Side-chain substitutions in a minibinder against the UPF0102 protein D0Y50_14995

The site on the UPF0102 protein D0Y50_14995 from Alteromonadaceae posed a problem of mixed chemistry. Along one helix and its neighbouring loops, aromatic and aliphatic side chains lay among groups of both charges. A binder had to cover the nonpolar surface while leaving those charges a partner or access to water.

Target sequence: MSRRAGQLAEQQAVAYLQQQGLRFVASNVHSRFGELDIIMRDGGYWVCIEVKARASNQFGHPAETVTAAKLAKMTVTFEHFLIARGHNPNHTPIRFDVVTFNNNSLQWFKNIAG

Starting minibinder, 67 residues: LEELERLLRKPGGREIFPFMLESYAIYRRAGRDPAPALYRLARGVVDDEREARRILRAFLRIMDANR

Co-folded model of the target and the binder:
Amino acid sequence: MSRRAGQLAEQQAVAYLQQQGLRFVASNVHSRFGELDIIMRDGGYWVCIEVKARASNQFGHPAETVTAAKLAKMTVTFEHFLIARGHNPNHTPIRFDVVTFNNNSLQWFKNIAG
Amino acid sequence: LEELERLLRKPGGREIFPFMLESYAIYRRAGRDPAPALYRLARGVVDDEREARRILRAFLRIMDANR
């Protein structure tokens, strides 16, 4: 998938989630271990959303493709983001969601780590 | 020490270990307790709560001794 297509998918995901009542916080949050696609607020939750633009071989459950190592990378990056902004992640509700696209069809999978 | 060796032999264990080091560092630098975050990381690889707690305790003992 091209970098431009990935950027468009992220923009579409943000727009959709904003329509669902989430508030945008940041995108492309970078650390030495990785990058978070989108961070939003959903009520009291801080939500990290991973955007998976359609790949030809993904028919089942994209949420199940997140490995322990990838989740750890995302979690540490997310915790660093929160600590840098004065929050204590031990007392901050966080959630990981996935948004997928398949031929312009959007699916939102909530709370894939929990 | 044996607990850490068992972690490193599990699928994903060697990949998770650098993140345990990083999580320890960022929480300690911020004056926050790293134990809950380290437990969560260990549970990503280890299903057994008792084993995860043993790993956490061993990790913290080594890291705190070397501060």

All structures were predicted, and each binding outcome was computed from the modelled interface rather than measured.

In the starting model, binder helix 2 lay along the site. Its Phe19 packed against target Phe33, Ala72, Lys73 and Val76, while its Ile26 and Tyr27 met the region around target Ile83. Binder helix 3 contributed Arg40, paired with target Glu79, and Leu41, resting on target Ala72 and Val76. Each mutant was made from, and compared with, the best design so far, termed the template. Below, residues belong to the binder unless marked as the target's.

1. Ile16Gln left predicted binding essentially unchanged. In helix 2, both the isoleucine and the glutamine only grazed target Ala68 and Ala72. With so little contact in this pose, a polar amide apparently served as well as a hydrocarbon. The starting design remained the template.

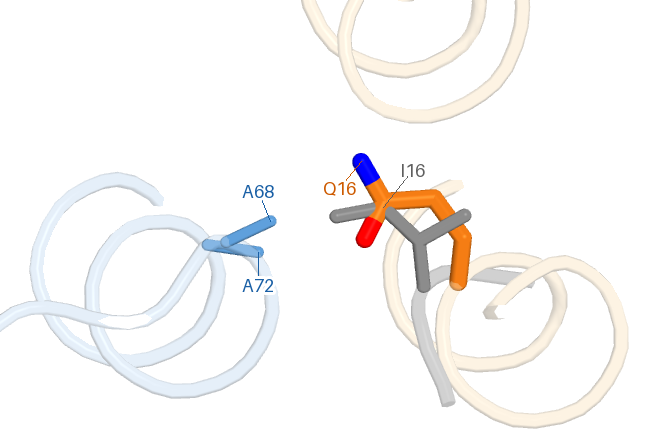
Ile16Gln beside target Ala68 and Ala72, with the old side chain in gray, the new one in orange and target residues in blue. The close-ups each come from a single predicted structure, whose polar contacts are dashed; the text follows the consensus of the predictions, so the two can differ.

2. Asp33Leu improved predicted binding, and the mutant became the template. Asp33, in the loop between helices 2 and 3, had formed a backbone hydrogen bond with target Asn90, whereas the leucine made no consistent contact. The gains lay elsewhere: Phe19 packed against target His80, Ser23 hydrogen-bonded to the same histidine, and Ala37 met target Val76. The benefit was probably indirect, with the altered loop letting both helices sit better.

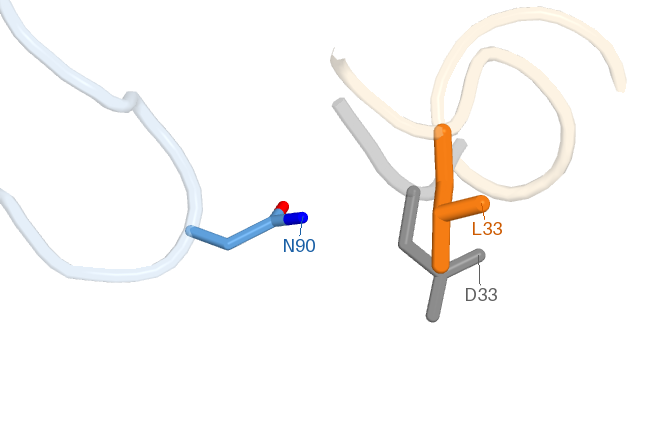
Asp33Leu near target Asn90.

3. Ser23Val ranked far lower and was discarded. Ser23, in helix 2, had hydrogen-bonded to target His80, and the mutant could not be placed on the target with confidence. Valine lacks the hydroxyl and adds a branch next to the backbone, so the lost bond, crowding or both may have been responsible.

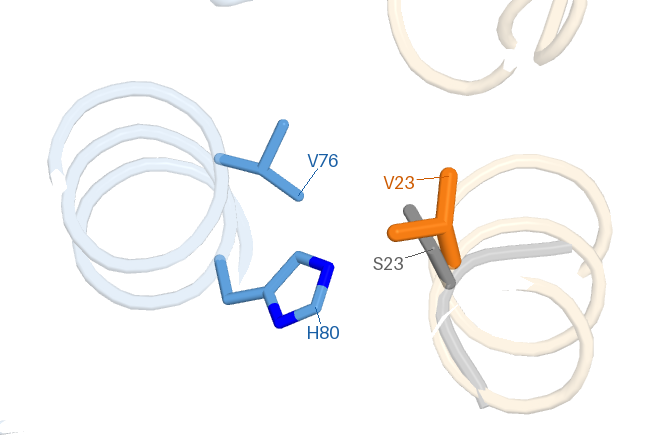
Ser23Val overlaid on the template's pose, with target Val76 and His80.

4. Phe19Met reduced predicted binding and was not kept. The ring, projecting from helix 2, had contacted target Phe33, Lys73, Val76 and His80. Methionine reached target Ala72 in place of His80, and packing by Ile16, Pro18 and Ala37 was lost, although Glu15 and Leu33 gained contacts. A flexible thioether presumably filled this space less well than a broad, rigid ring.

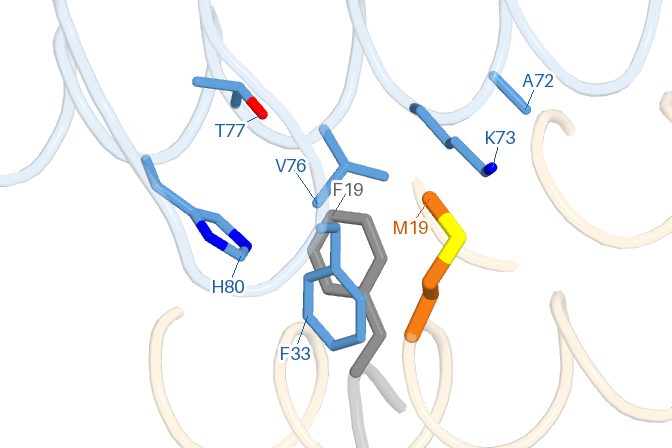
Phe19Met among target Phe33, Ala72, Lys73, Val76 and His80.

5. Arg40Trp was expected to hurt binding severely, and the template stood. From helix 3, Arg40 had lain against target Thr75 and formed a salt bridge with target Glu79. No reliable arrangement of the complex emerged with tryptophan. The neutral indole could not replace the charge pair, and its bulk may also have been hard to accommodate.

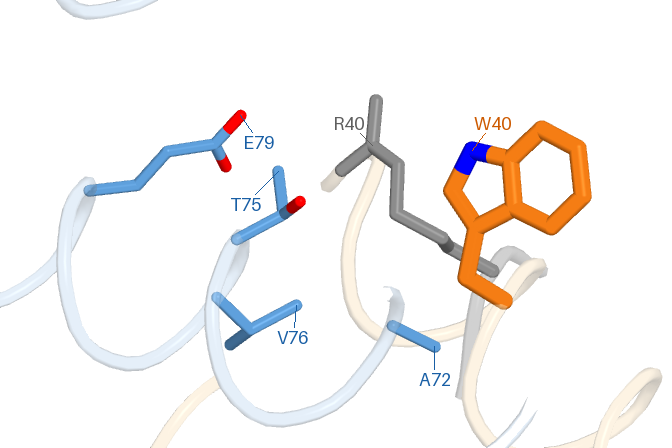
Arg40Trp overlaid on the template's pose, with target Ala72, Thr75, Val76 and Glu79.

6. Ile26Leu ranked lower and was set aside. Leucine preserved this helix 2 position's contacts with target His80 and Ile83 and added target Glu79, but the binder shifted. Ile16 and Phe19 picked up target Ala72 while losing target Lys73 and His80, respectively, and Pro18 left target Phe33. Because the two side chains are isomers, the result suggested that shape mattered here as well as hydrophobicity.

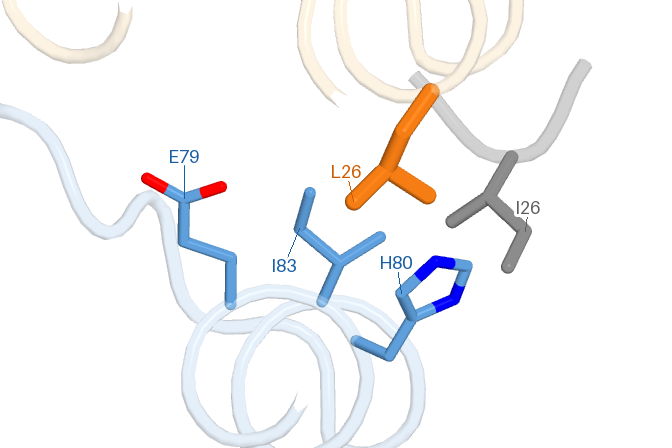
Ile26Leu against target Glu79, His80 and Ile83.

7. With Pro18Asp, predicted binding improved, and the mutation was carried forward. Both residues packed against target Phe33 from the early part of helix 2. In the mutant, Glu15 also reached that ring and Tyr27 gained contact with target His80. Replacing proline may have relaxed the helix, and a carboxylate plausibly suited the nearby target Arg32, although this model showed no steady salt bridge between them.

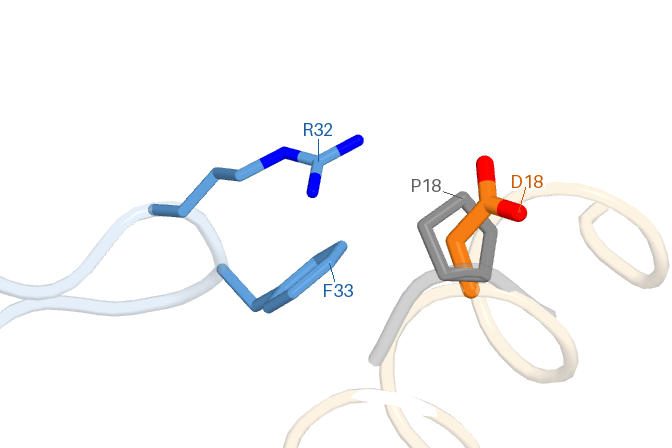
Pro18Asp beside target Arg32 and Phe33.

8. Phe19Arg sharply reduced predicted binding and was rejected. Arginine lay along target Ala72, Lys73 and Val76 but lacked the ring's contacts with target Phe33 and His80. The binder moved, breaking the salt bridge from Glu15 to target Lys73 and the packing of Ile16 against that lysine. A positive charge was probably ill suited to a largely nonpolar patch bordered by another cation.

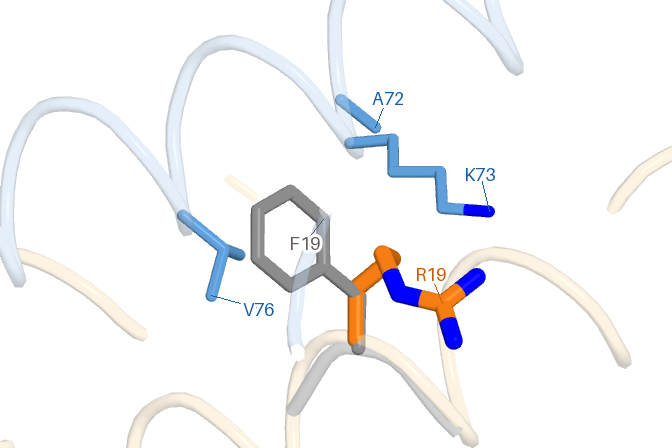
Phe19Arg with target Ala72, Lys73 and Val76, the template being overlaid on the mutant's pose.

9. Glu22Gln ranked about level with the template, which was retained. Either side chain rested on target Phe33 from helix 2, so that contact did not appear to need a charge. A salt bridge formed between Asp18 and target Arg32 in the mutant, without a net predicted benefit.

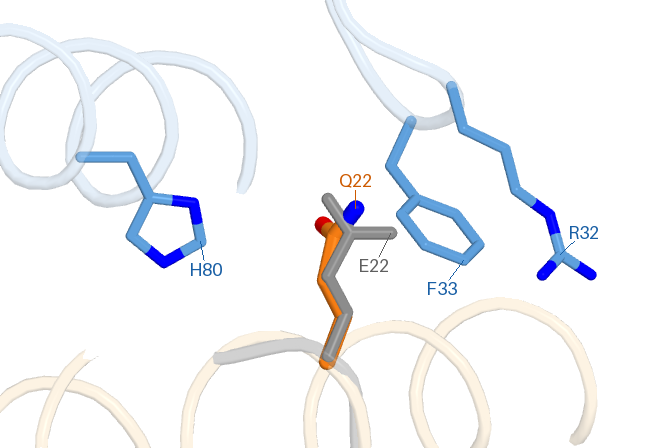
Glu22Gln with target Arg32, Phe33 and His80.

10. Ile26Glu lowered predicted binding and was not adopted. Glutamate still touched target His80 but no longer packed against target Ile83, and Tyr27 lost its contact with the histidine. A carboxylate was likely a poor substitute for a branched hydrocarbon opposite the aliphatic surface of target Ile83.

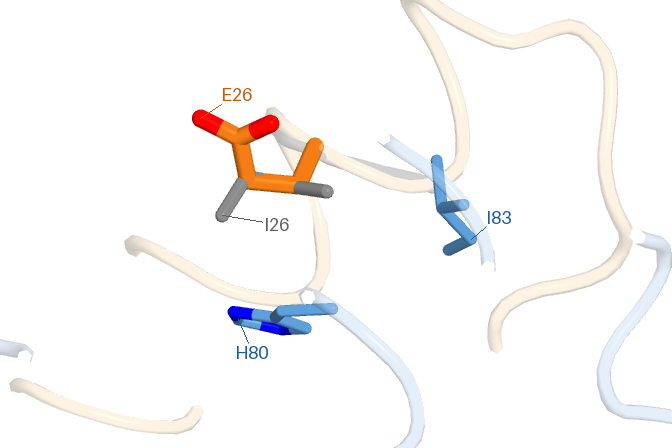
Ile26Glu beside target His80 and Ile83.

11. Glu15Lys was expected to hurt binding, so the glutamate stayed. Lysine maintained this helix 2 position's packing against target Phe33, but the salt bridge to target Lys73 disappeared. Leu41 gained contact with target Lys73, while Tyr27 parted from target His80. The simplest reading was that an attractive charge pair had been exchanged for a repulsive one.

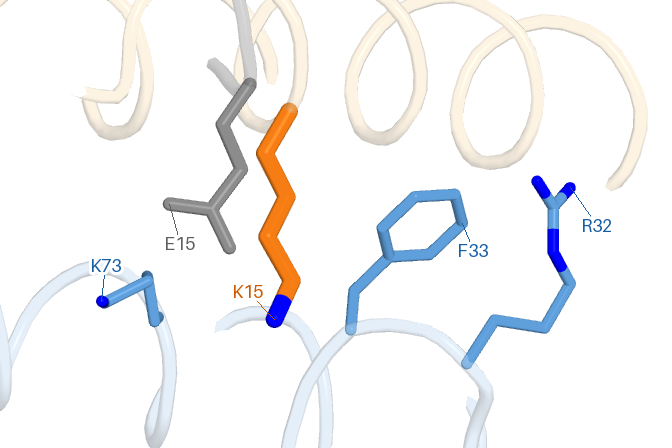
Glu15Lys with target Arg32, Phe33 and Lys73.

12. Ala30Leu ranked far below the template and was dropped. Ala30, near the end of helix 2, had only brushed target Ile83, yet the leucine mutant yielded no trustworthy pose. Light contact need not mean spare room: the larger side chain may have collided with the target or disturbed the binder's own turn, though no contacts were available to settle this.

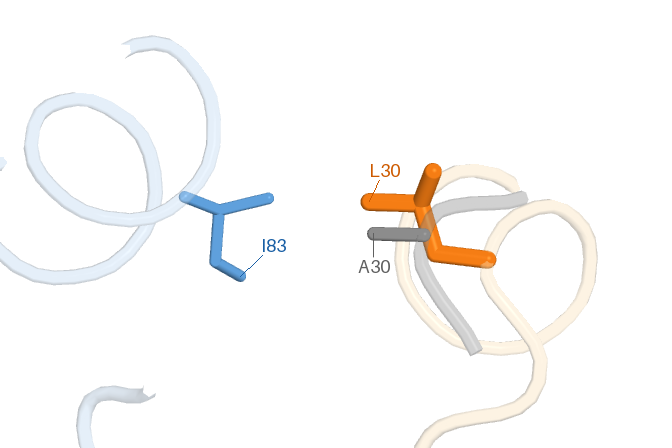
Ala30Leu near target Ile83.

13. Tyr27Phe ranked higher and supplied the new template. Removing the hydroxyl from this helix 2 residue cost a hydrogen bond to target Glu79, but the ring now packed against that glutamate while holding target His80, Ile83 and Pro89. Asp18 also formed a salt bridge with target Arg32. The ring thus seemed to be the useful part, and the hydroxyl's bond may not have repaid the cost of removing it from water.

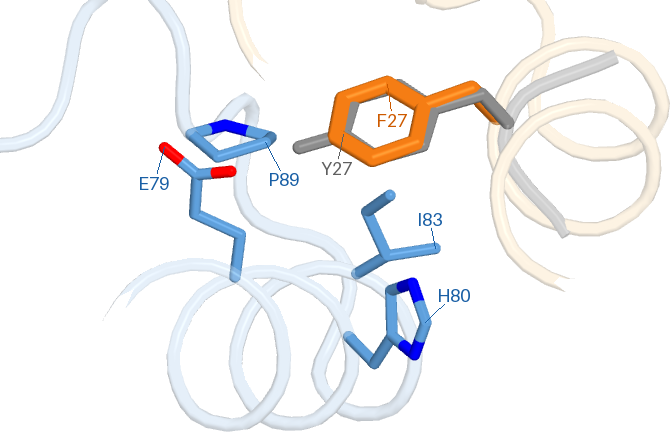
Tyr27Phe among target Glu79, His80, Ile83 and Pro89.

14. Ile16Asp greatly reduced predicted binding and was discarded. In this template, unlike the starting design, Ile16 packed against target Lys73. Aspartate scarcely reached the lysine, and the adjacent salt bridge from Glu15 to it was lost as well. Despite its complementary charge, the short side chain probably removed a nonpolar support for the lysine, and it may also have weakened the helix.

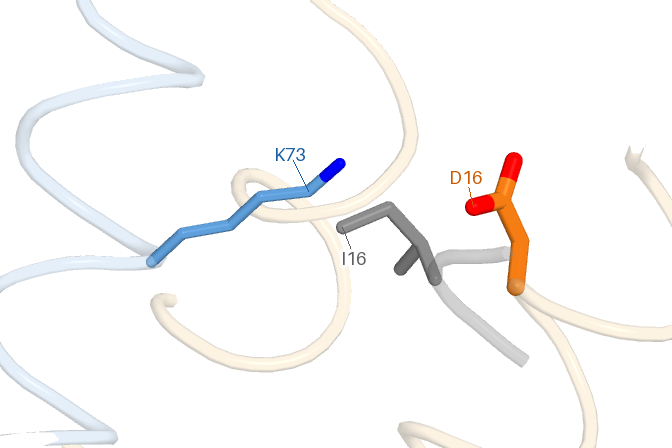
Ile16Asp beside target Lys73.

15. For Arg40Asn, predicted binding fell steeply, and arginine was retained. Asparagine made only glancing contact with target Ala72 and Thr75 and offered no salt bridge to target Glu79. Asp18 also lost target Arg32, and Phe27 lost target His80. Since a small polar residue and a large aromatic one had both fared badly here, arginine's combination of reach and positive charge appeared to be what counted.

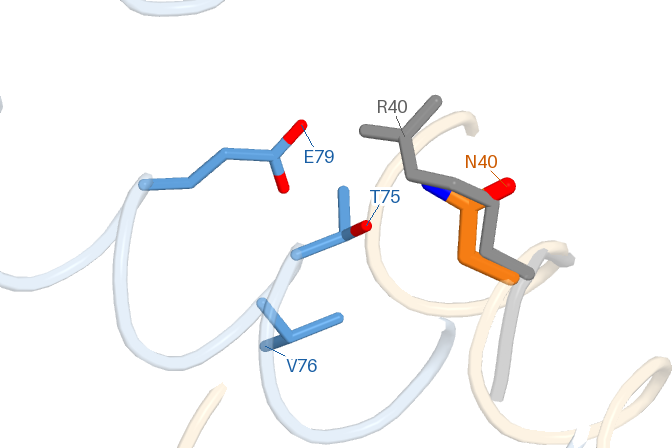
Arg40Asn with target Thr75, Val76 and Glu79.

16. Ile16Trp ranked lower, leaving the template as it was. Tryptophan kept the packing against target Lys73 and extended it to target Ala69 and Ala72, so the contacts alone did not explain the decline. One possibility was that the bulky indole covered more surface but fitted it less comfortably than isoleucine.

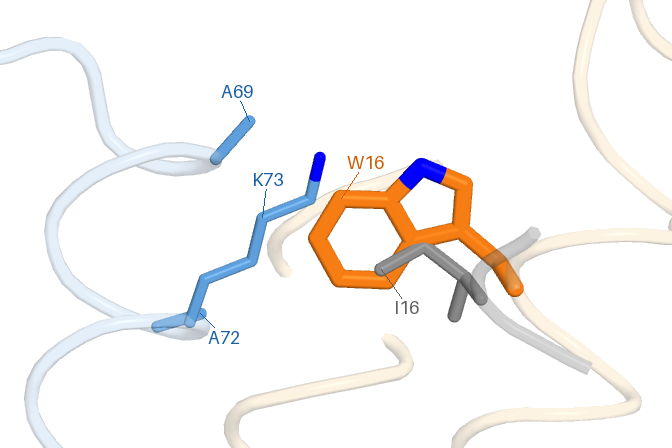
Ile16Trp against target Ala69, Ala72 and Lys73.

17. Leu33Gln made no appreciable difference to predicted binding and was not carried forward. In this template Leu33 had a backbone hydrogen bond to target Asn90, a residue that glutamine only skimmed. The salt bridge from Asp18 to target Arg32 also lapsed, suggesting that neither interaction was decisive. Tolerance of glutamine implied that the earlier gain in this loop owed more to removing aspartate than to adding a hydrophobic group.

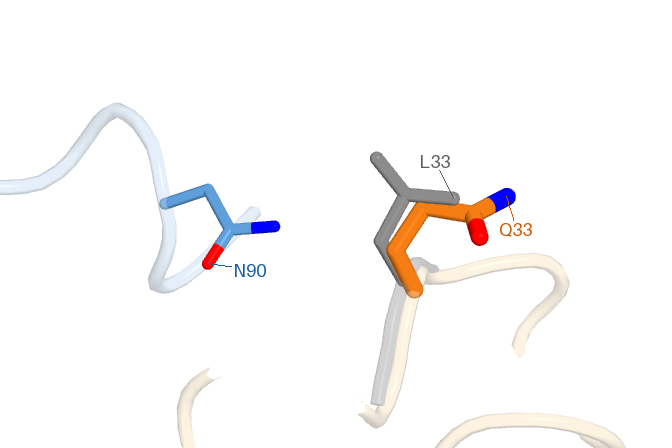
Leu33Gln near target Asn90.

18. Gly44Arg was expected to hurt binding badly and was rejected. Gly44, in helix 3, had faced target Ala68, Ala69 and Ala72 with minimal contact, and the mutant had no dependable placement. Glycine facing alanines allows helices to approach closely, so a long, charged side chain probably found no room.

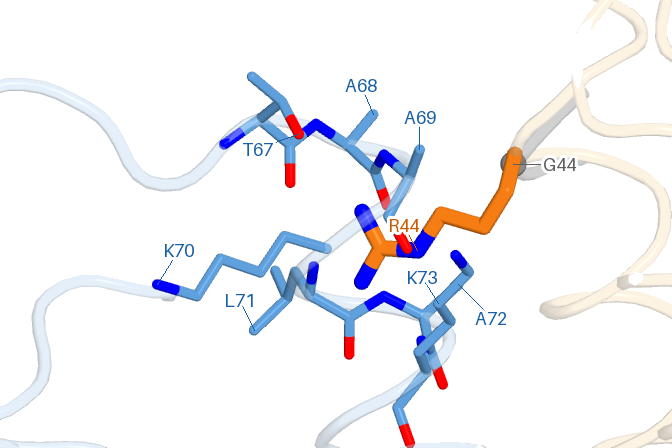
Gly44Arg overlaid on the template's pose, with target Thr67 through Lys73.

19. Phe19Arg, now made in the template carrying Phe27, again ranked far lower and was not kept. Arginine once more contacted target Ala72, Lys73 and Val76 while giving up target Phe33 and His80. Glu15, Ile16 and Asp18 each lost an interaction, which new packing by Ile26 and Leu41 evidently did not offset. The same result in two backgrounds supported a preference for an uncharged aromatic ring here.

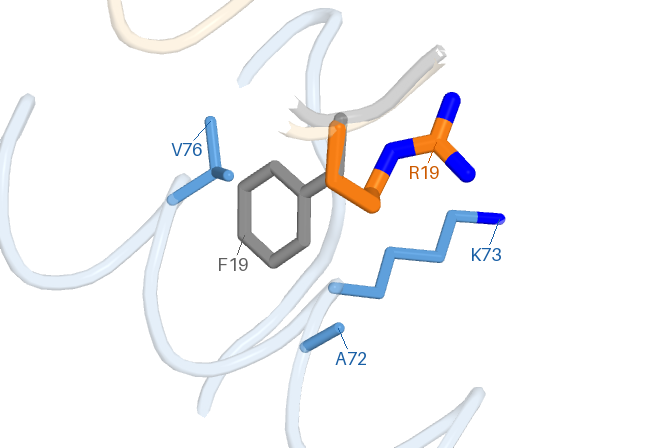
Phe19Arg beside target Ala72, Lys73 and Val76, with the template superimposed on the mutant's pose.

The best design overall was mutant 13, which combined Asp33Leu, Pro18Asp and Tyr27Phe. It ranked far higher than the starting design, and its interface was predicted with confidence.

Final sequence: LEELERLLRKPGGREIFDFMLESYAIFRRAGRLPAPALYRLARGVVDDEREARRILRAFLRIMDANR

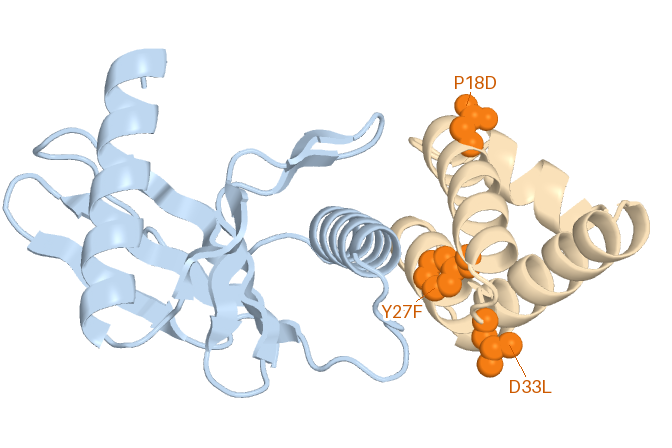
The whole final complex, with the target in pale blue, the binder in pale orange and the side chains that differ from the start as orange spheres.

Taken together, the predictions favoured a closely fitted nonpolar core on binder helix 2. It comprised phenylalanine at position 19, spanning target Phe33, Lys73, Val76 and His80; isoleucine at 26, against target His80 and Ile83; and phenylalanine rather than tyrosine at 27, reaching target Pro89. Ile16 supported target Lys73 in the later templates, while Ala37 and Leu41 of helix 3 covered target Val76.

Around this core, the models favoured complementary polar groups: arginine at 40 for target Glu79, glutamate at 15 for target Lys73, and serine at 23 for target His80. Aspartate was preferred to proline at 18, near target Arg32, although that salt bridge came and went. There was more latitude at position 22, where glutamine matched glutamate, and at 33, where glutamine matched the leucine that had displaced aspartate.

The predictions argued against placing charge at 19 or 26, reshaping those side chains even conservatively, putting aspartate or tryptophan at 16, and giving up the charge pairs at 15 and 40. They also favoured keeping positions 23, 30 and 44 small, since the larger residue tried at each left the binder without a reliable modelled fit to the target.